The target was the extracellular endo-alpha-(1->5)-L-arabinanase C-terminal domain-containing protein from Geothrix.

Target sequence: MLKTYRPFVMIACVLASAPCLLADDAATATGLVGTWEGKWEFADLSGKLVVKIASASGDTLKGESTWYGTAVGDFQDTFTKAKVKGREVKFPEPTMDFEVTLSEDGSTMVGTWTSPVATGKVTLARKK

Starting minibinder sequence: MSNGDYSNFSPKQRERILIYREVLENMIDYIEDEEDRRFLRRILRRLERVKSVEEFREIMEEFIEYAKKKDLRPAYFSFSKELPKD

The two are predicted to dock like this:
């Protein structure tokens, strides 16, 4: 019992259970890196939205978003703590938050943006 | 005449004005700065009495200029000075 169980058990546990769970969200986050283009909507208003996911670290994403055609014109914001959980991705930003669900084939993200006073829709597609 | 007489507007235009009044009410509840709240109440009252597309544009231009100057970020995604074409 004292001979061998410490190193063997640690290797088996790492390979069999905990790394698989962490790798799922981290692998998803890594796969999201790149440029996503689509639109934001509020009632019958809409405009172009570009989300550039610059890097992933574990389940966390960093990058920037550009919101076109808002009341104040074109507006750029940043995210440093966007999070992946399963197929859900949450982007907390200084101006407002947006939260999307990644499609099963990984090609689109659809969801909502939320400010303190209003909420609308976000639709994004991968741009290569 | 708190609900507004919008007979000069199309149904889509009325819906847009009512949505903007609702968002302005939410902003007044959210924003703590009294100067900003007084300005927003004035915009809201003008929207309650608006009679034409041209008047609407003038009100919203004033609002948008104020929101830019004061950095009222909740306003950025919910407003336009243009009403929909019927």
């Amino acid at each position: 019992m004292l001979k061998t169980y410490r190193p063997f058990v640690m290797i088996a546990c790492v390979l069999a259970s905990a790394p698989c769970l962490l790798a799922d969200d981290a692998a998803t986050a890594t796969g999201l890196v790149g440029t996503w283009e689509g639109k934001w909507e509020f009632a019958d208003l809409s405009g172009k939205l570009v989300v550039k996911i610059a890097s992933a670290s574990g389940d966390t994403l960093k990058g920037e978003s550009t919101w076109y055609g808002t009341a104040v014109g074109d507006f750029q914001d940043t995210f440093t703590k966007a999070k992946v959980k399963g197929r859900e991705v949450k982007f907390p930003e200084p101006t407002m938050d947006f939260e999307v669900t990644l499609s099963e084939d990984g090609s689109t993200m659809v969801g909502t943006w939320t400010s303190p006073v209003a909420t609308g829709k976000v639709t994004l597609a991968r741009k290569k | 005449m708190s609900n507004g007489d919008y007979s000069n507007f199309s149904p889509k235009q009325r819906e847009r004005i009512l949505i903007y009044r609702e968002v302005l009410e939410n902003m007044i509840d959210y924003i703590e700065d009294e100067e900003d709240r007084r300005f927003l109440r004035r915009i809201l009252r003008r929207l309650e009495r608006v009679k034409s597309v041209e008047e609407f544009r003038e009100i919203m231009e004033e609002f948008i200029e104020y929101a830019k100057k004061k950095d009222l970020r909740p306003a950025y995604f919910s407003f336009s000075k243009e009403l929909p074409k019927d």

All structures and outcomes described here were computed rather than measured, so they remain unverified predictions.

In round 1, variant F77P behaved in the predictions as a compromised binder. F77, in a binder loop, had rested against target W67, T70, F75, T95, M96 and W113, a largely hydrophobic patch. With proline there, the binder could not be placed reliably on the target. Proline is smaller and restricts the backbone, and the loop as it then stood probably could not accommodate it. The starting design remained the running best.

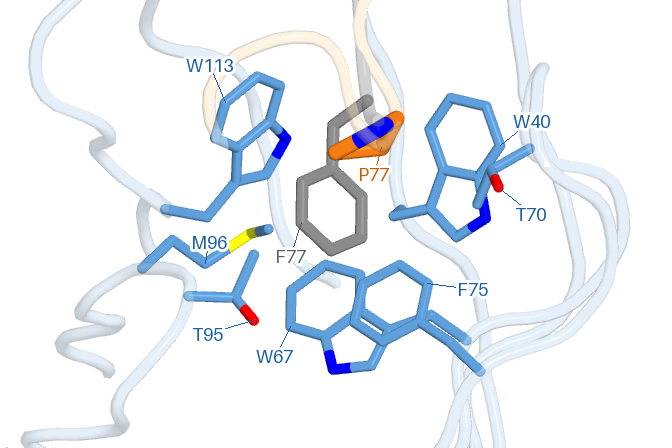
F77P, with the old side chain in gray, the new one in orange, and target residues including W67, M96 and W113 in blue. Each close-up shows one of several predicted models, with close polar atoms joined by dashes; only those that persist from model to model count as bonds in the text.

The predicted outcome of N26H/S78V in round 2 was no real change in binding. In binder helix 1, histidine kept the contact of N26 with target V117 but lost its hydrogen bond to that residue's backbone. In the loop, valine lay against target F42, as serine had. The substitutions may each have been neutral, or a better hydrophobic match may have offset the lost bond. Neither was kept.

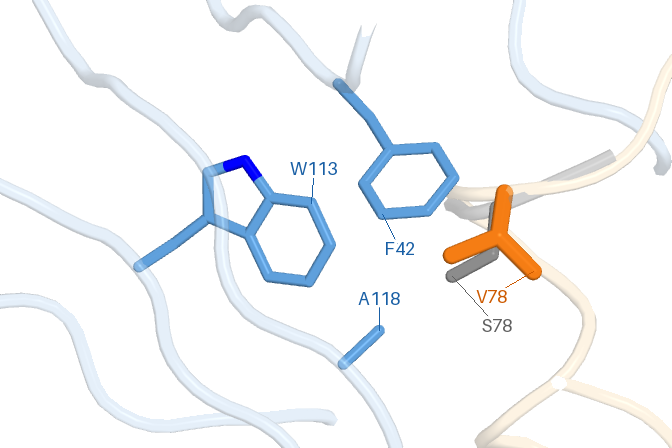
S78V beside target F42, W113 and A118.

With R73L/Y76F in place in round 3, the binder was predicted to hold the target far more loosely. In the binder loop, R73 had hydrogen-bonded to target T95, while Y76 had leaned on target V72 and F75 and bonded through its backbone to T70 and A71. The variant had no dependable binding position and was dropped. Both substitutions removed polar groups, but their effects could not be separated.

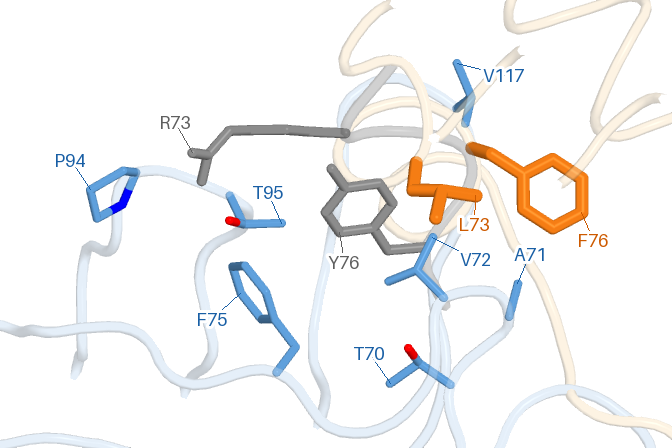
R73L/Y76F laid onto the earlier design's pose, near target T70, A71, V72, F75 and T95.

In round 4, variant F77P/S78V was modelled as an improved binder and became the running best. P77 sat against target W40, W67, M96 and W113, and V78 against F42. Nearby contacts shifted: binder R73 moved its hydrogen bond from target T95 to the backbone of Q76, and binder P74 traded contact with target V117 for a backbone hydrogen bond to S115. Binder Y76 lost its bond to target T70, while binder I64 reached target V72.

Proline rings often stack well on tryptophan, yet this same proline had been unfavorable in round 1. The only difference was V78, whose branched side chain may have steadied a loop shape that presented the proline to the tryptophans. The value of a substitution can depend on its neighbor.

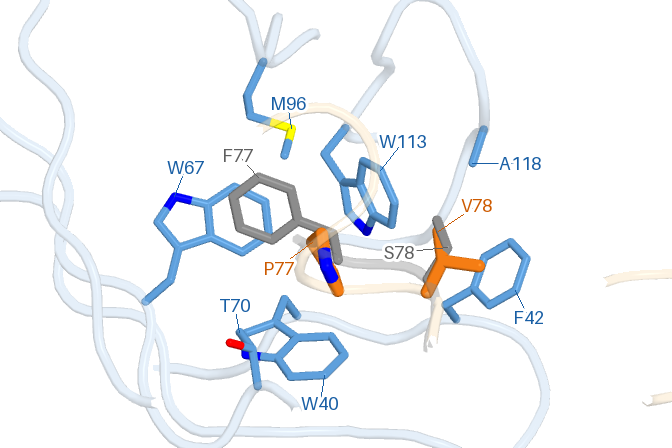
F77P/S78V among target W40, F42, W67, M96 and W113.

The computed outcome of I19Q/R73S in round 5 was a large loss of binding, and the pair was discarded. I19 in binder helix 1 had pressed against target F42, whereas glutamine only grazed F42 and A43. Serine at binder position 73 lost the hydrogen bond to the target Q76 backbone and scarcely reached T95. Either a polar group facing an aromatic ring or a side chain too short for its partners could have accounted for the loss.

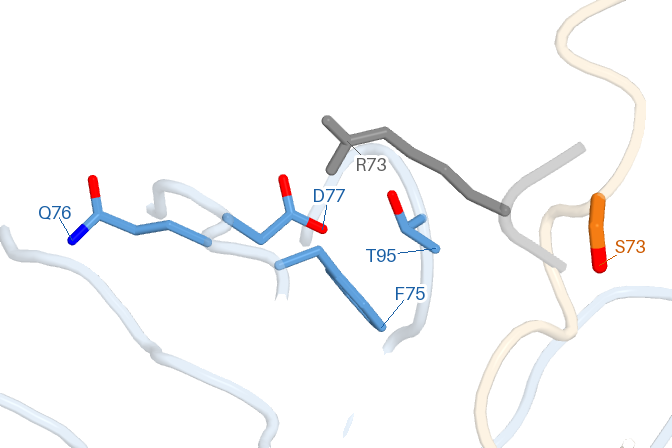
R73S near target F75, Q76, D77 and T95.

Once K68R/Y76H was introduced in round 6, the binder was expected to bind far more weakly, so the running best stood. Arginine in binder helix 3 touched target V72 just as lysine had. Histidine in the loop also kept V72, but lost the tyrosine's contact with target F75, and binder R73 lost its bond to target Q76. The smaller, more polar ring seemed the likelier cause, although it was not tested alone.

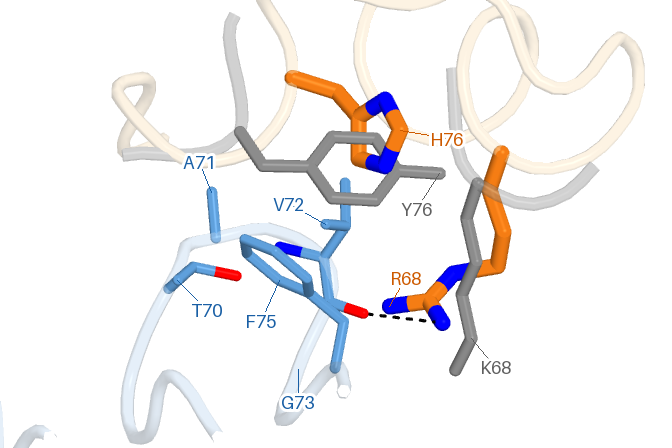
K68R/Y76H beside target A71, V72 and F75.

In round 7, variant N26H/S52T/P74V came out as a weaker predicted binder and was set aside. Binder position 26 still touched target V117, and loop position 52 made no lasting target contact with either side chain. V74 kept the proline's contact with target P116 and added V117, but gave up T95 and the backbone hydrogen bond to S115. Other hydrogen bonds appeared nearby, so the contacts did not clearly explain the decline.

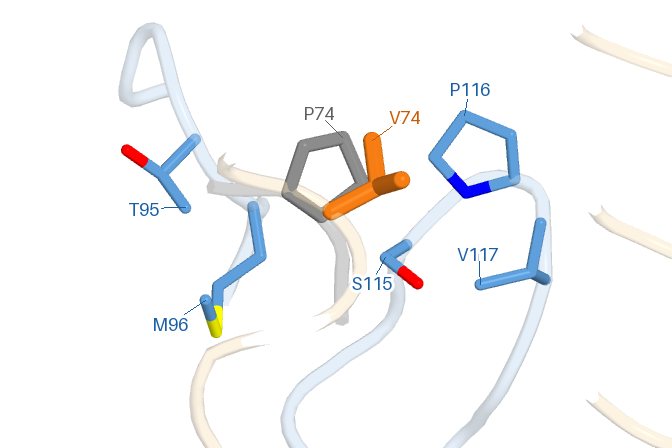
P74V near target T95, S115, P116 and V117.

The predicted outcome of N26K in round 8 was a gain in binding, and the variant became the running best. Both the asparagine and the lysine lay against target V117, so the contacts offered no explanation. Lysine generally favors helices more than asparagine does and has a longer hydrocarbon stem, either of which might have helped in binder helix 1.

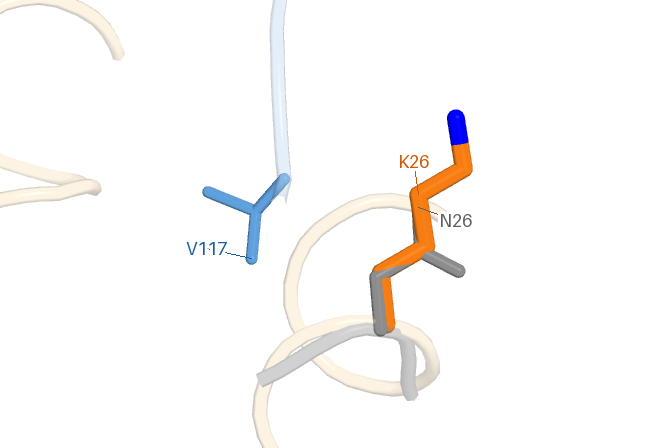
N26K beside target V117.

With Y20F/M27T/I64F introduced in round 9, the binder was modelled as binding far more loosely. In binder helix 1, Y20 had only brushed target L45 and M27 had rested on target V117. In helix 3, I64 had fitted against target A71 and V72. No trustworthy arrangement emerged for the variant, which was dropped. Threonine may have been too short or phenylalanine too bulky, but no single substitution could be blamed.

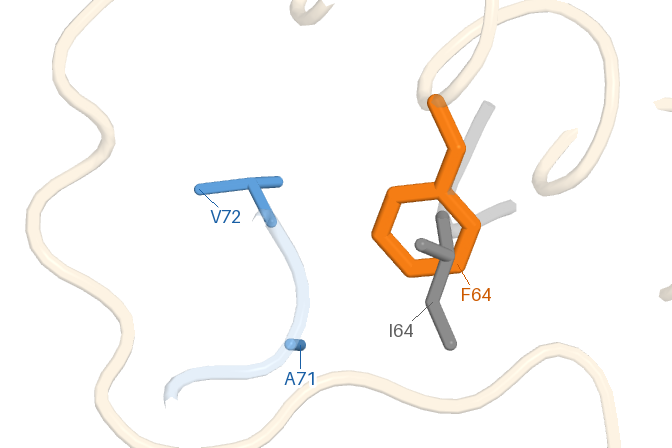
I64F beside target A71 and V72.

In round 10, variant M27A/P74A/A75R behaved in the predictions as a severely compromised binder and was not kept. The alanines trimmed binder M27, which had contacted target V117, and binder P74, which had contacted target T95, S115 and P116. Arginine put a large charged group where binder A75 had lightly touched V117. The variant's placement was uncertain, so poorer hydrophobic cover around this target loop was only a plausible reason.

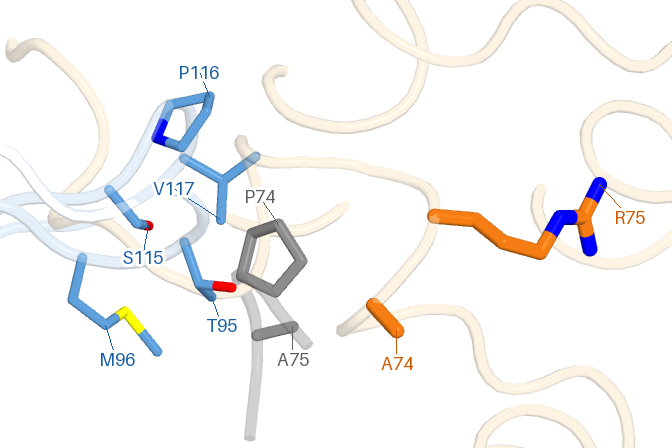
P74A/A75R laid onto the earlier design's pose, near target T95, S115, P116 and V117.

The computed outcome of R16A/K68L/R73H in round 11 was a large loss of binding, leaving the running best unchanged. R16 in binder helix 1 had formed a salt bridge with target D44 and lain against L45. Binder K68 had touched target V72, and binder R73 had bonded to the target Q76 backbone. The new contacts could not be established, but alanine cannot form a salt bridge and histidine lacks arginine's reach.

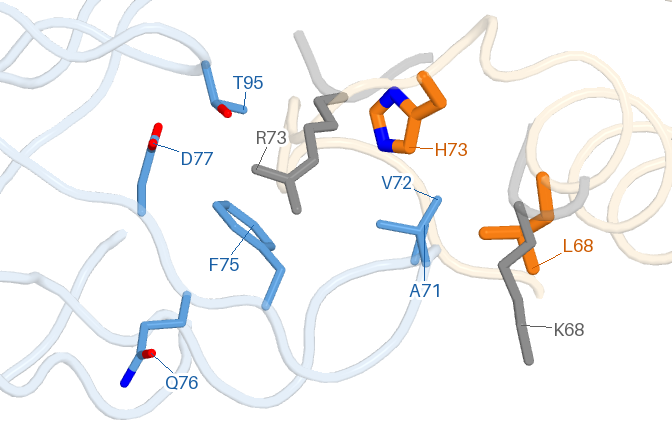
K68L/R73H near target V72, Q76 and T95.

Once Y20H was made in round 12, the binder was predicted to bind more tightly, and this became the running best. The tyrosine in binder helix 1 had made only marginal contact with target L45, and histidine made no consistent target contact at all. Elsewhere, binder V78 gained contact with target W113. The benefit may have been indirect, with the smaller ring letting the binder settle differently.

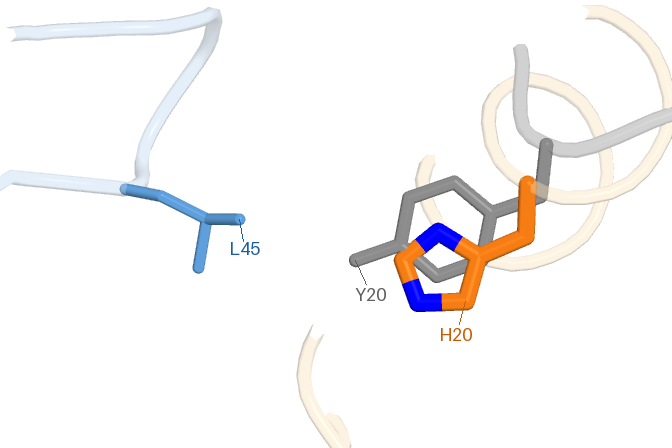
Y20H near target L45.

In round 13, variant K68L was modelled as equivalent to the running best and was not carried forward. Leucine in binder helix 3 met target V72 as lysine had, suggesting that this contact relied on hydrocarbon rather than charge. It also pointed to R16A, R73H or both as the source of the loss in round 11, although the binder had since acquired H20.

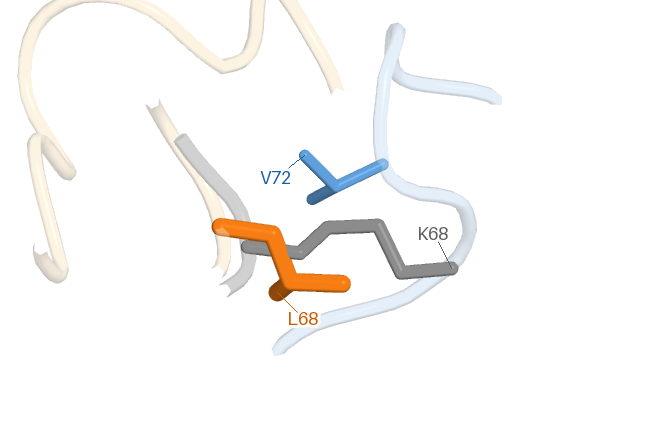
K68L beside target V72.

The predicted outcome of R73Q/A75M/V78I in round 14 was a loss of binding, and these loop substitutions were rejected. Glutamine stayed against target T95 but lacked the arginine's hydrogen bond to the Q76 backbone. Methionine, like alanine, found no stable partner on the target. Isoleucine kept target F42 and W113 and added A118. The wider contact did not yield a net gain, perhaps because the missing bond mattered more.

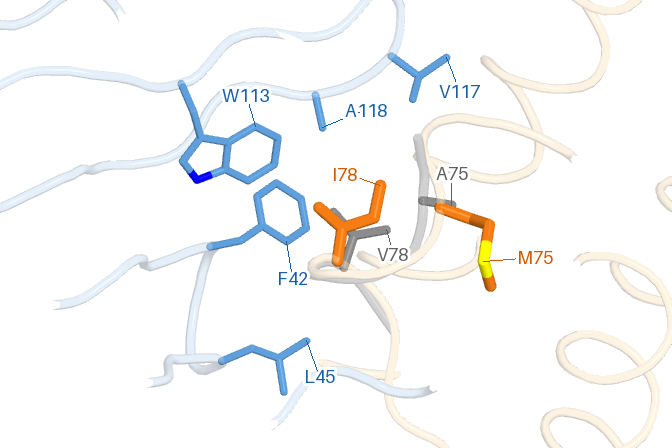
A75M/V78I near target F42, W113, V117 and A118.

With K12R/F56Y/P74V in place in round 15, the binder was expected to bind more tightly, and the variant became the running best. In binder helix 1, R12 formed a salt bridge with target D44, where lysine had made no steady contact. Position 56 in helix 3 stayed off the interface. V74 kept target T95 and exchanged P116 for V117. The salt bridge was an appealing explanation, since P74V had also appeared in the weaker variant of round 7, but no substitution was isolated.

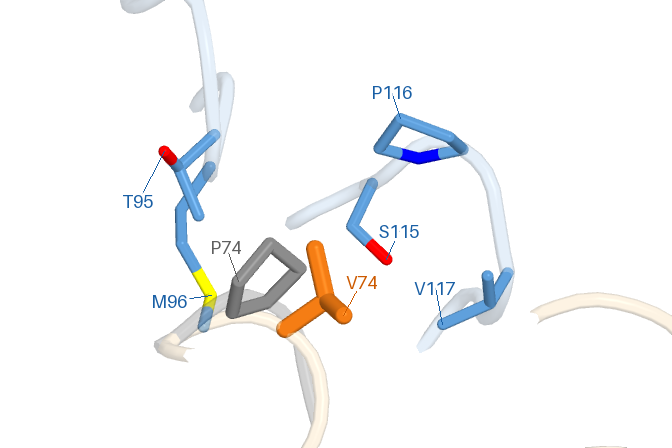
P74V with target T95, M96, P116 and V117.

In round 16, variant Y76L behaved in the predictions as a compromised binder and was discarded. Leucine still touched target V72 and F75, but the hydrogen bond between the binder backbone and that of target A71 disappeared. Binder R73 also switched its hydrogen bond from target Q76 to T95. The tyrosine may therefore have helped position the loop in a way that hydrophobic contact alone did not reproduce.

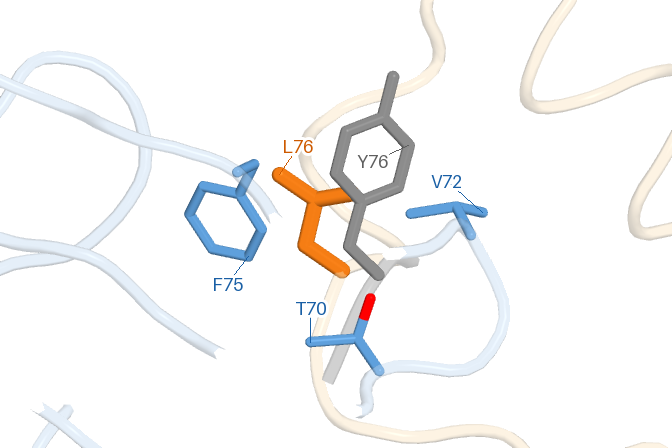
Y76L beside target T70, V72 and F75.

The best design overall was that of round 15, carrying K12R/Y20H/N26K/F56Y/P74V/F77P/S78V. It was predicted to bind far better than the starting design, and its interface was modelled with confidence.

Final sequence: MSNGDYSNFSPRQRERILIHREVLEKMIDYIEDEEDRRFLRRILRRLERVKSVEEYREIMEEFIEYAKKKDLRVAYPVFSKELPKD

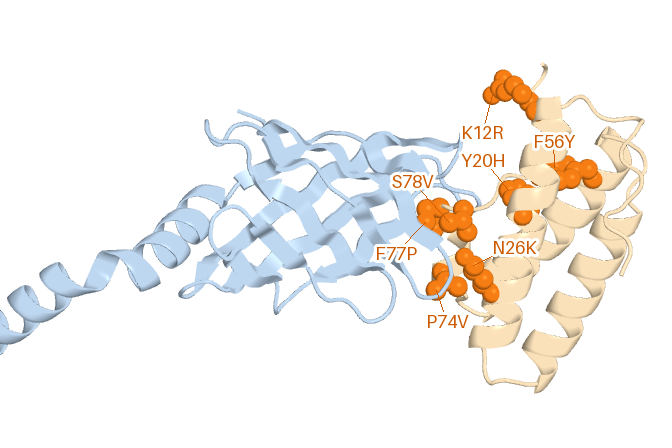
The whole final complex, with the target in pale blue, the binder in pale orange and the side chains that differ from the start as orange spheres.

Overall, the predictions favored a binder loop fitted to the target's aromatic and hydrophobic surface. Binder P77 lay against target W40, W67, M96 and W113, and was favorable with valine beside it at 78, against F42 and W113, but not with serine. Position 76 did best as tyrosine, covering target V72 and F75, and position 73 as arginine, reaching the target Q76 backbone. Around this core, binder I19, V23, M27 and V74 supplied hydrophobic contact with target F42 or V117, binder I64 met target A71, and binder R12 and R16 paired with target D44. Lysine was preferred to asparagine at binder position 26 and histidine to tyrosine at 20, while 68 accepted lysine or leucine.

The predictions argued against replacing binder Y76 or shortening R73, since every variant that did so fared worse, although R73 was never changed alone. On the weaker evidence of combined substitutions, they also discouraged removing the charge at binder position 16, making 19 polar, shrinking 27 or enlarging 64.